The binder covered a surface of an HTH TetR-type domain-containing protein that combined a glutamine-bearing helix, a nearby loop with charged residues, and a hydrophobic patch rich in leucine and methionine. All structures and changes in binding described here came from computation, not measurement.

Target sequence: MASDRRTLLADAALDVLVDEGIRGLTHRAVDRKSAMPPGTTSAYFRTRAALLTGLVTRLVHLDQAELQTMAEELPPLRTVEELVDGMVLLTRQRLTGEGRRRSLARHACAVESVRDPELRAILVPRENAGREAVRMFLTTHGVTDVENRTHTLLTCIDGLVFDRLVNGGEVPREALDGLVAAALR

Starting minibinder: ETLQELVEEIKRAYNEGNREETREALRKWREAFKKSDEYVSNDDFFYVKAVALKVSFDNGEDFGFYLFFFI

Co-folded model of the target and the binder:
Amino acid sequence: MASDRRTLLADAALDVLVDEGIRGLTHRAVDRKSAMPPGTTSAYFRTRAALLTGLVTRLVHLDQAELQTMAEELPPLRTVEELVDGMVLLTRQRLTGEGRRRSLARHACAVESVRDPELRAILVPRENAGREAVRMFLTTHGVTDVENRTHTLLTCIDGLVFDRLVNGGEVPREALDGLVAAALR
Amino acid sequence: ETLQELVEEIKRAYNEGNREETREALRKWREAFKKSDEYVSNDDFFYVKAVALKVSFDNGEDFGFYLFFFI
């Protein structure tokens, strides 16, 4: 039995975005991907803007569920080794399987959000628990300028993930070791 | 209680410095989140996670490894 029809179409829209790119995201492509009659998607998402909003809302929901699951499964954050271990696991998750697909979708939506404040408000949180965890870690290790070091560390890791999304492969542990060591100097 | 109402409970309890109320509200939110399809904004979701982290840290407890990269 199919779940909520709106959710099924939003999932199909995510698949279209990943498989065909942002230019391929049309109501007809979503109808085909979901095996629905022509016109089904436009009945639920009347405009392209509404389709993108529905897609991003679904992406956010899926990201929250995944982040909740990972938070319950990851080890406590106490040592440099534990921080790097967690970053290895997280970057691997972002680069493989469904995580890779969501990473591609998230980047495409982020670019769209530059010109769409409503989309940005859905996608980008003001408060970021991941920054807070790293900030607390750096603080307990006695570094100065913690806000900038936290931002730089996380931004560099995002850059490494993006590079691997485009070029394939995984983020080497030694790269993460180096970034954390640099943040602690 | 809805996830929205629980978020407001967390905000109030935390801002008032009521650690035990904050911990209980966080526990209720986690249980409800597992069961609910209710929409939660990214702002509220990550606020709840940041408060949970701060409460664990302030109590001298292990705090979770919770990362959310930007794009």

The third helix of the 71-residue binder ran from target Q64 past the P125–A129 loop to M136. Its aromatic C-terminal tail lay across the hydrophobic patch, which included target L74, L77, L83 and L90. Each trial mutated the best design so far, called the parent.

## Trial 1: I71→F

The binder's last residue, I71, rested against target H107. With I71→F, predicted affinity was essentially unchanged, and the parent was kept. The ring lay on target L123 and V124 instead, apparently trading one contact site for another of similar worth.

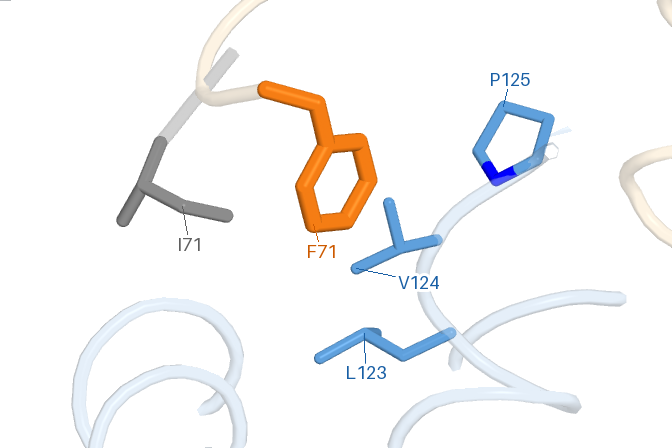
I71→F near target L123, V124 and P125, with the parent overlaid on the new pose (old side chain gray, new orange, target blue). Only one of the repeated predictions is pictured each time, with dashes for its possible hydrogen bonds; the text counts only contacts that most of the models share.

## Trial 2: A50→I

A50→I enlarged a third-helix residue that touched only target A129. The variant came out ahead in the prediction and became the parent. I50 reached target E127, N128 and E132 as well as A129, suggesting that its branched side chain filled space that alanine had left open.

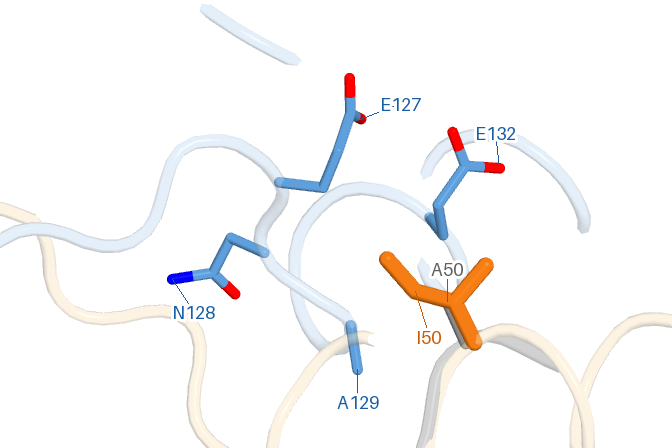
A50→I with target E127, N128, A129 and E132.

## Trial 3: L67→P/F68→S

In the tail, binder L67 touched the target's own L67, while F68 lay against target M87, L90, G130 and L154. The double mutant was level by the score and was not adopted. P67 met target M70, L74 and L90, and S68 hydrogen-bonded to target N128. These contacts may have offset the loss of the ring.

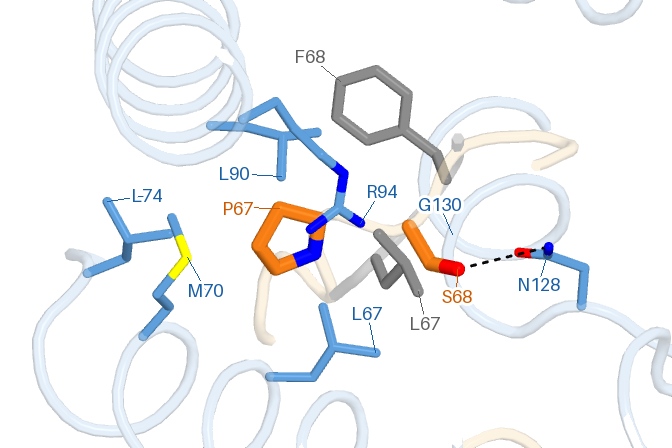
L67→P/F68→S with target M70, L74, L90 and N128.

## Trial 4: D43→A/L53→F/F70→M

Binder D43 lay against target R126 and hydrogen-bonded to its backbone. L53, on the same helix, touched target A129, E132 and A133, and tail residue F70 met target D158. Predicted affinity fell sharply. A43 had no stable contact, F53 sat on target A133 and M136, and M70 engaged target R131 and D158. The backbone bond from binder F63 to target L77 also disappeared. Removing the carboxylate beside an arginine was a plausible cause, though it was not isolated.

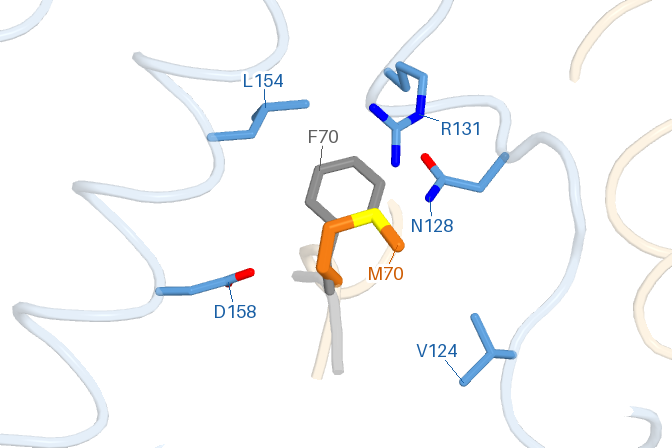
F70→M with target R131, L154 and D158.

## Trial 5: D43→T/F45→A/F68→W

On the third helix, D43 bonded to target R126 and F45 covered target Q64 and L67. In the tail, F68 occupied the patch around target M87 and L90. Together the mutations were predicted to destabilize the complex severely. The binder could not be placed reliably, so no new contacts could be assigned. Losing a charge and a ring from the helix while enlarging a tail residue may have disturbed too much at once.

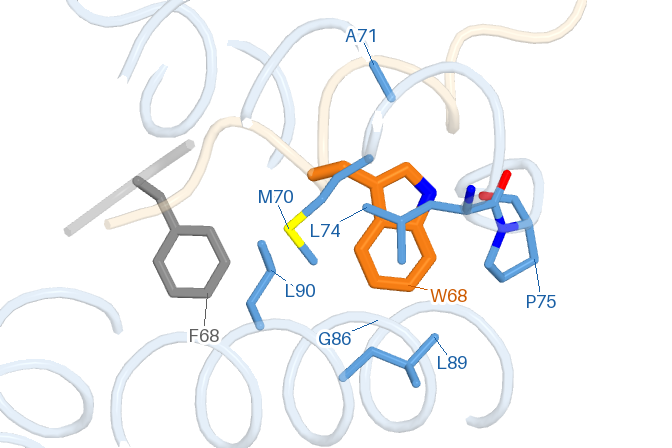
F68→W, overlaid on the parent's pose, with target M70, L74, L89 and L90.

## Trial 6: F63→V/I71→F

Binder F63 touched target L77 and M136 and shared a backbone hydrogen bond with L77; I71 now lay on target A110 and L123. The modelled interface improved, and both mutations were carried forward. In a shifted pose, V63 remained against target L77, while F71 settled among target D63, L67, R94 and R106, where the arginines could favor an aromatic ring. Because I71→F alone had been neutral in the starting design, the gain probably depended on V63 or on the combination of residues now present.

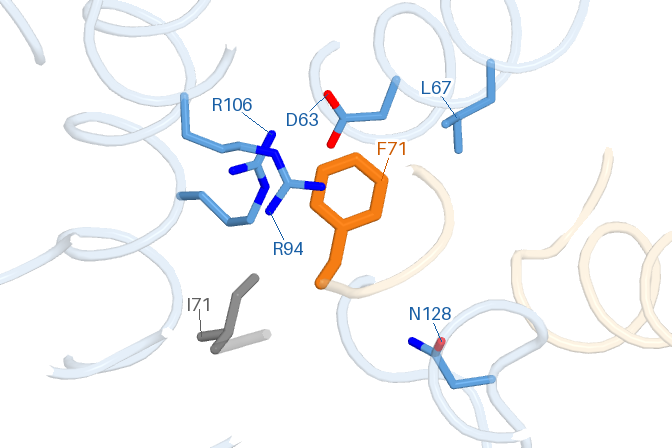
I71→F with target D63, L67, R94 and R106, the parent overlaid on the new pose.

## Trial 7: F33→L/F45→L/F46→Y

F33, on the binder's second helix, touched target Q64 and Q68. On the third, F45 met target Q64 and L67, and F46 met target P125, N128 and A129. The variant came out far behind in the prediction, with no dependable placement on the target. The leucines may have covered the glutamine-bearing helix less well than flat rings did, but the added hydroxyl could also have contributed.

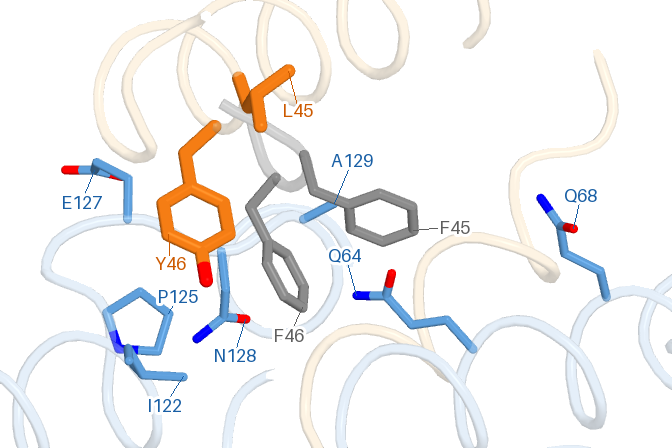
F45→L/F46→Y with target Q64, Q68, P125 and A129.

## Trial 8: S41→Y/F57→M/F70→Y

Binder loop residue S41 grazed target Q64, and third-helix F57 rested on target M136. F70 touched target G130, L154 and D158, its backbone bonding to target R94. The triple mutant was markedly inferior by the score. Y41 and Y70 nevertheless gained hydrogen bonds to target H61 and D158, respectively, and M57 still met target M136. Binder F33 lost target Q64 and Q68, and binder Y39 lost target T57, so the new contacts may have displaced more useful ones.

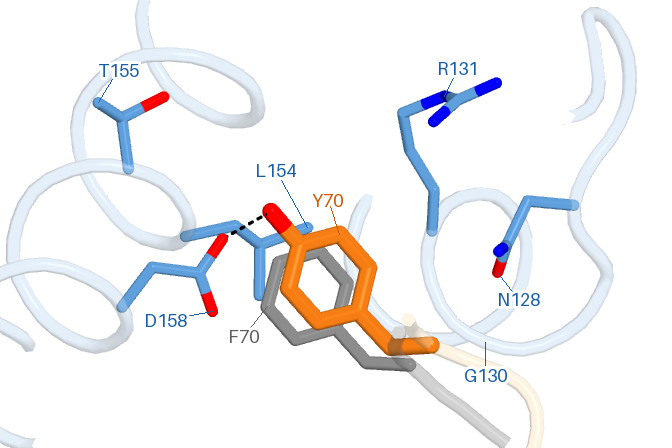
F70→Y with target G130, R131, L154 and D158.

## Trial 9: R30→K/F57→G

R30, on the binder's second helix, only brushed target Q68, whereas F57 leaned on target M136. The modelled interface deteriorated. The pose moved, K30 remained peripheral near target Q68 and E72, and G57 made no lasting contact. Glycine removes side-chain packing and tends to weaken helices, making it the likelier cause, although neither mutation was tested alone.

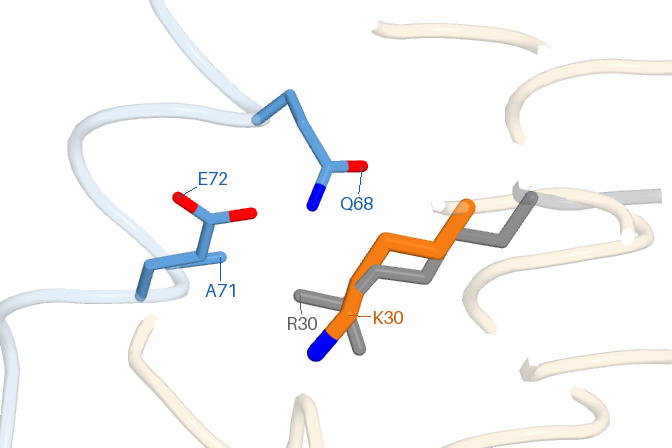
R30→K with target Q68, A71 and E72.

## Trial 10: F68→S

In this parent, binder F68 sat among target M70, L74, L89, L90 and Q93, with a backbone bond to target R94. Predicted affinity fell with F68→S. Serine only skimmed target R94, N128 and G130, and was probably too small and polar for the hydrophobic patch. In trial 3, the accompanying proline may have covered that surface in the ring's place.

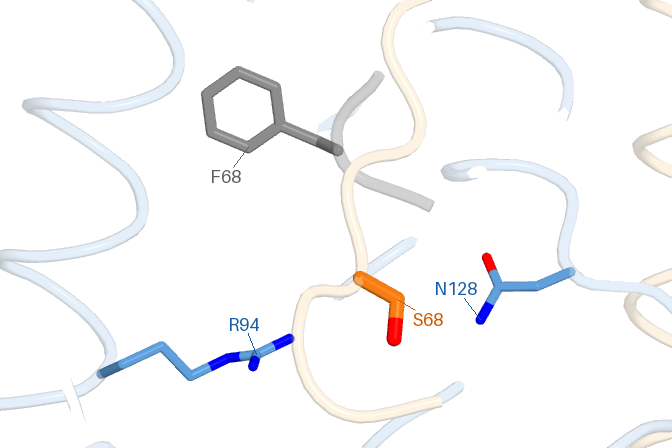
F68→S with target R94 and N128, the parent overlaid on the new pose.

## Trial 11: D43→Q/L67→F

Binder D43 held target R126 through a salt bridge and a hydrogen bond to its backbone, while binder L67 touched target L77, L83 and G86. The pair of mutations was predicted to destabilize the complex. Q43 made only glancing contact with target P125 and R126, F67 moved to target L90, and binder F68 left target M70 and L74. Either the missing charge or the rearranged tail could have been responsible.

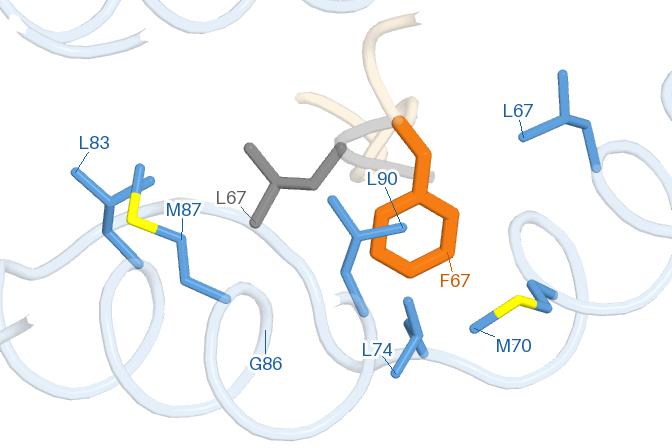
Binder L67→F with target L74, L83, G86 and L90.

## Trial 12: F71→P

F71→P replaced the terminal ring that lay among target D63, L67, R94 and R106. This design came out behind its parent in the prediction. The binder shifted, and P71 scarcely reached target V124. Proline, compact and conformationally restricted, probably could not span the site as a larger hydrophobic side chain did.

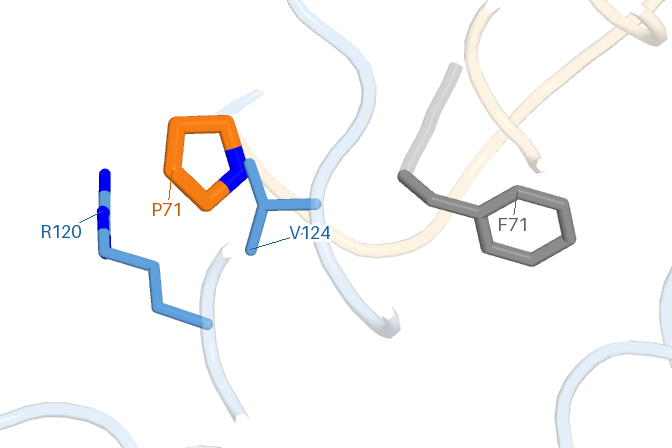
F71→P with target R120 and V124, the parent overlaid on the new pose.

## Trial 13: F68→P

F68→P removed the tail ring from the patch around target M70, L74 and L90. By the score, the variant was inferior. In an altered pose, P68 kept the backbone bond to target R94 but lay against target G130 and L154. That bond was apparently not enough to make up for the lost aromatic packing.

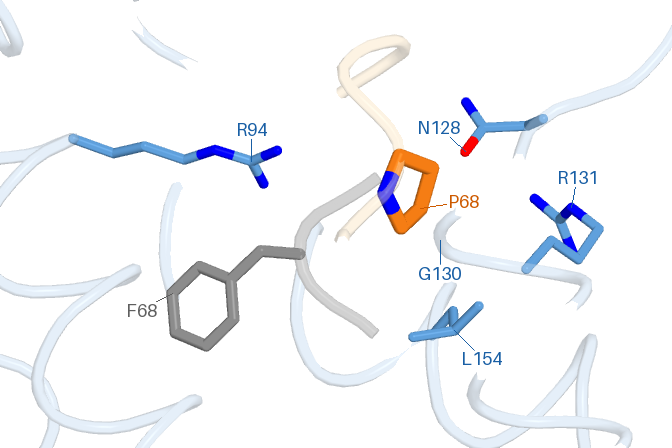
F68→P with target R94, G130 and L154, the parent overlaid on the new pose.

## Trial 14: I50→A/F68→V

Binder I50 covered target E127, N128 and A129, and F68 occupied the hydrophobic patch. When both were shortened, predicted affinity fell. A50 retained target E127 and A129, while V68 touched only target N128. Both mutations may have contributed, since alanine had been the poorer residue in trial 2 and the single replacements of F68 had also fared worse.

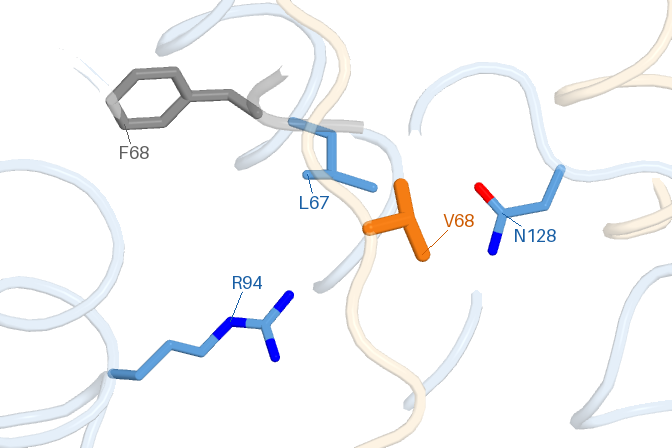
F68→V with target L67, R94 and N128, the parent overlaid on the new pose.

## Trial 15: L67→I

Binder L67, lying on target L77, L83 and G86, was exchanged for its isomer. The modelled interface deteriorated. I67 touched target L83 and V134, while binder V63 lost its packing against target L77 and binder F68 lost target Q93. Branching closer to the backbone may have changed how the neighboring tail residues were seated.

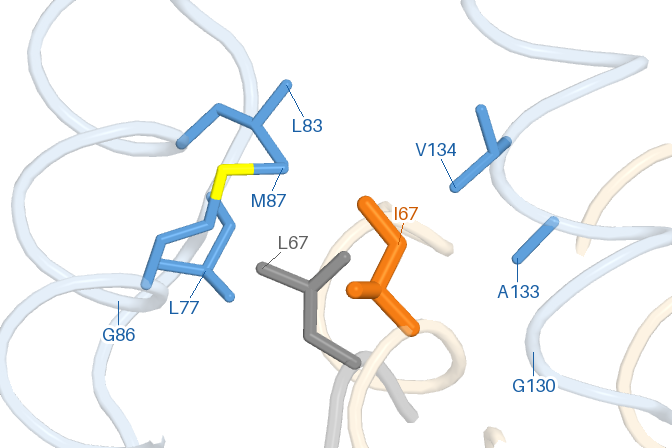
Binder L67→I with target L77, L83, G86 and V134.

## Trial 16: F46→N/D62→P/F69→V

Third-helix F46 lay on target P125, N128 and A129. In the tail, D62 touched target P76 and formed a salt bridge with target R78, while F69 met target L67 and A129 and bonded through its backbone to target N128. Predicted affinity rose, and all three mutations were kept.

N46 touched target P125 and E127 and hydrogen-bonded to the backbone of target A129. P62 rested on target P76 and R78, V69 made little contact, and binder K34 gained a salt bridge to target E72. An amide may suit the target loop's exposed backbone, and proline may steady the start of the tail, but their contributions were not separated.

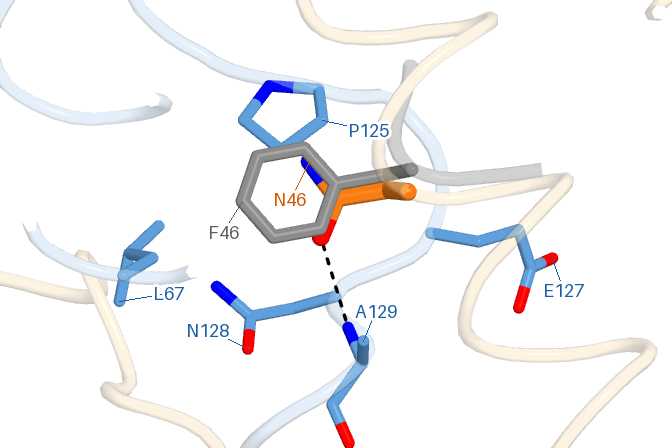
F46→N with target P125, E127, N128 and A129.

## What the target wants from a binder

The best design carried F46→N/A50→I/D62→P/F63→V/F69→V/I71→F. It came out far ahead of the starting design in the prediction, with a confidently modelled interface.

Final sequence: ETLQELVEEIKRAYNEGNREETREALRKWREAFKKSDEYVSNDDFNYVKIVALKVSFDNGEPVGFYLFVFF

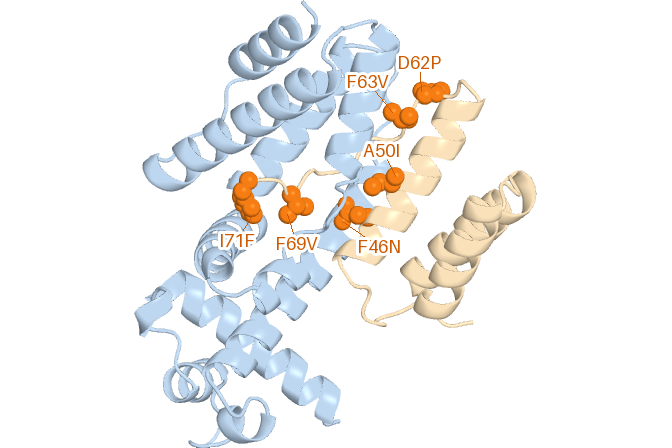
The final complex, with the target pale blue, the binder pale orange and the mutated side chains as orange spheres.

The predictions favored a helix that combined polar anchors with hydrophobic packing. Binder N42 and K49 hydrogen-bonded to target Q64 and Q68, respectively, and aromatic F33 and F45 covered the same target helix. Acidic D43 paired with target R126; every variant lacking it fared worse, though each carried other mutations. Isoleucine was preferred to alanine at binder position 50, the only gain traced to a single mutation, and hydrophobic L53 and F57 covered target M136. Binder position 46 accepted a small hydrogen-bonding amide.

In the binder's tail, the predictions favored leucine over isoleucine at 67, phenylalanine over serine or proline at 68, and a large hydrophobic residue over proline at 71. P62, V63 and V69 were favored only as parts of combinations. Tail contacts varied between models, and F68 had no steady partner in the final one, so these preferences were clearer than their structural causes. The changes to avoid, by these predictions, were removing the charge at 43, stripping several rings from the helices together, placing glycine at 57, and gaining new hydrogen bonds at the expense of established packing.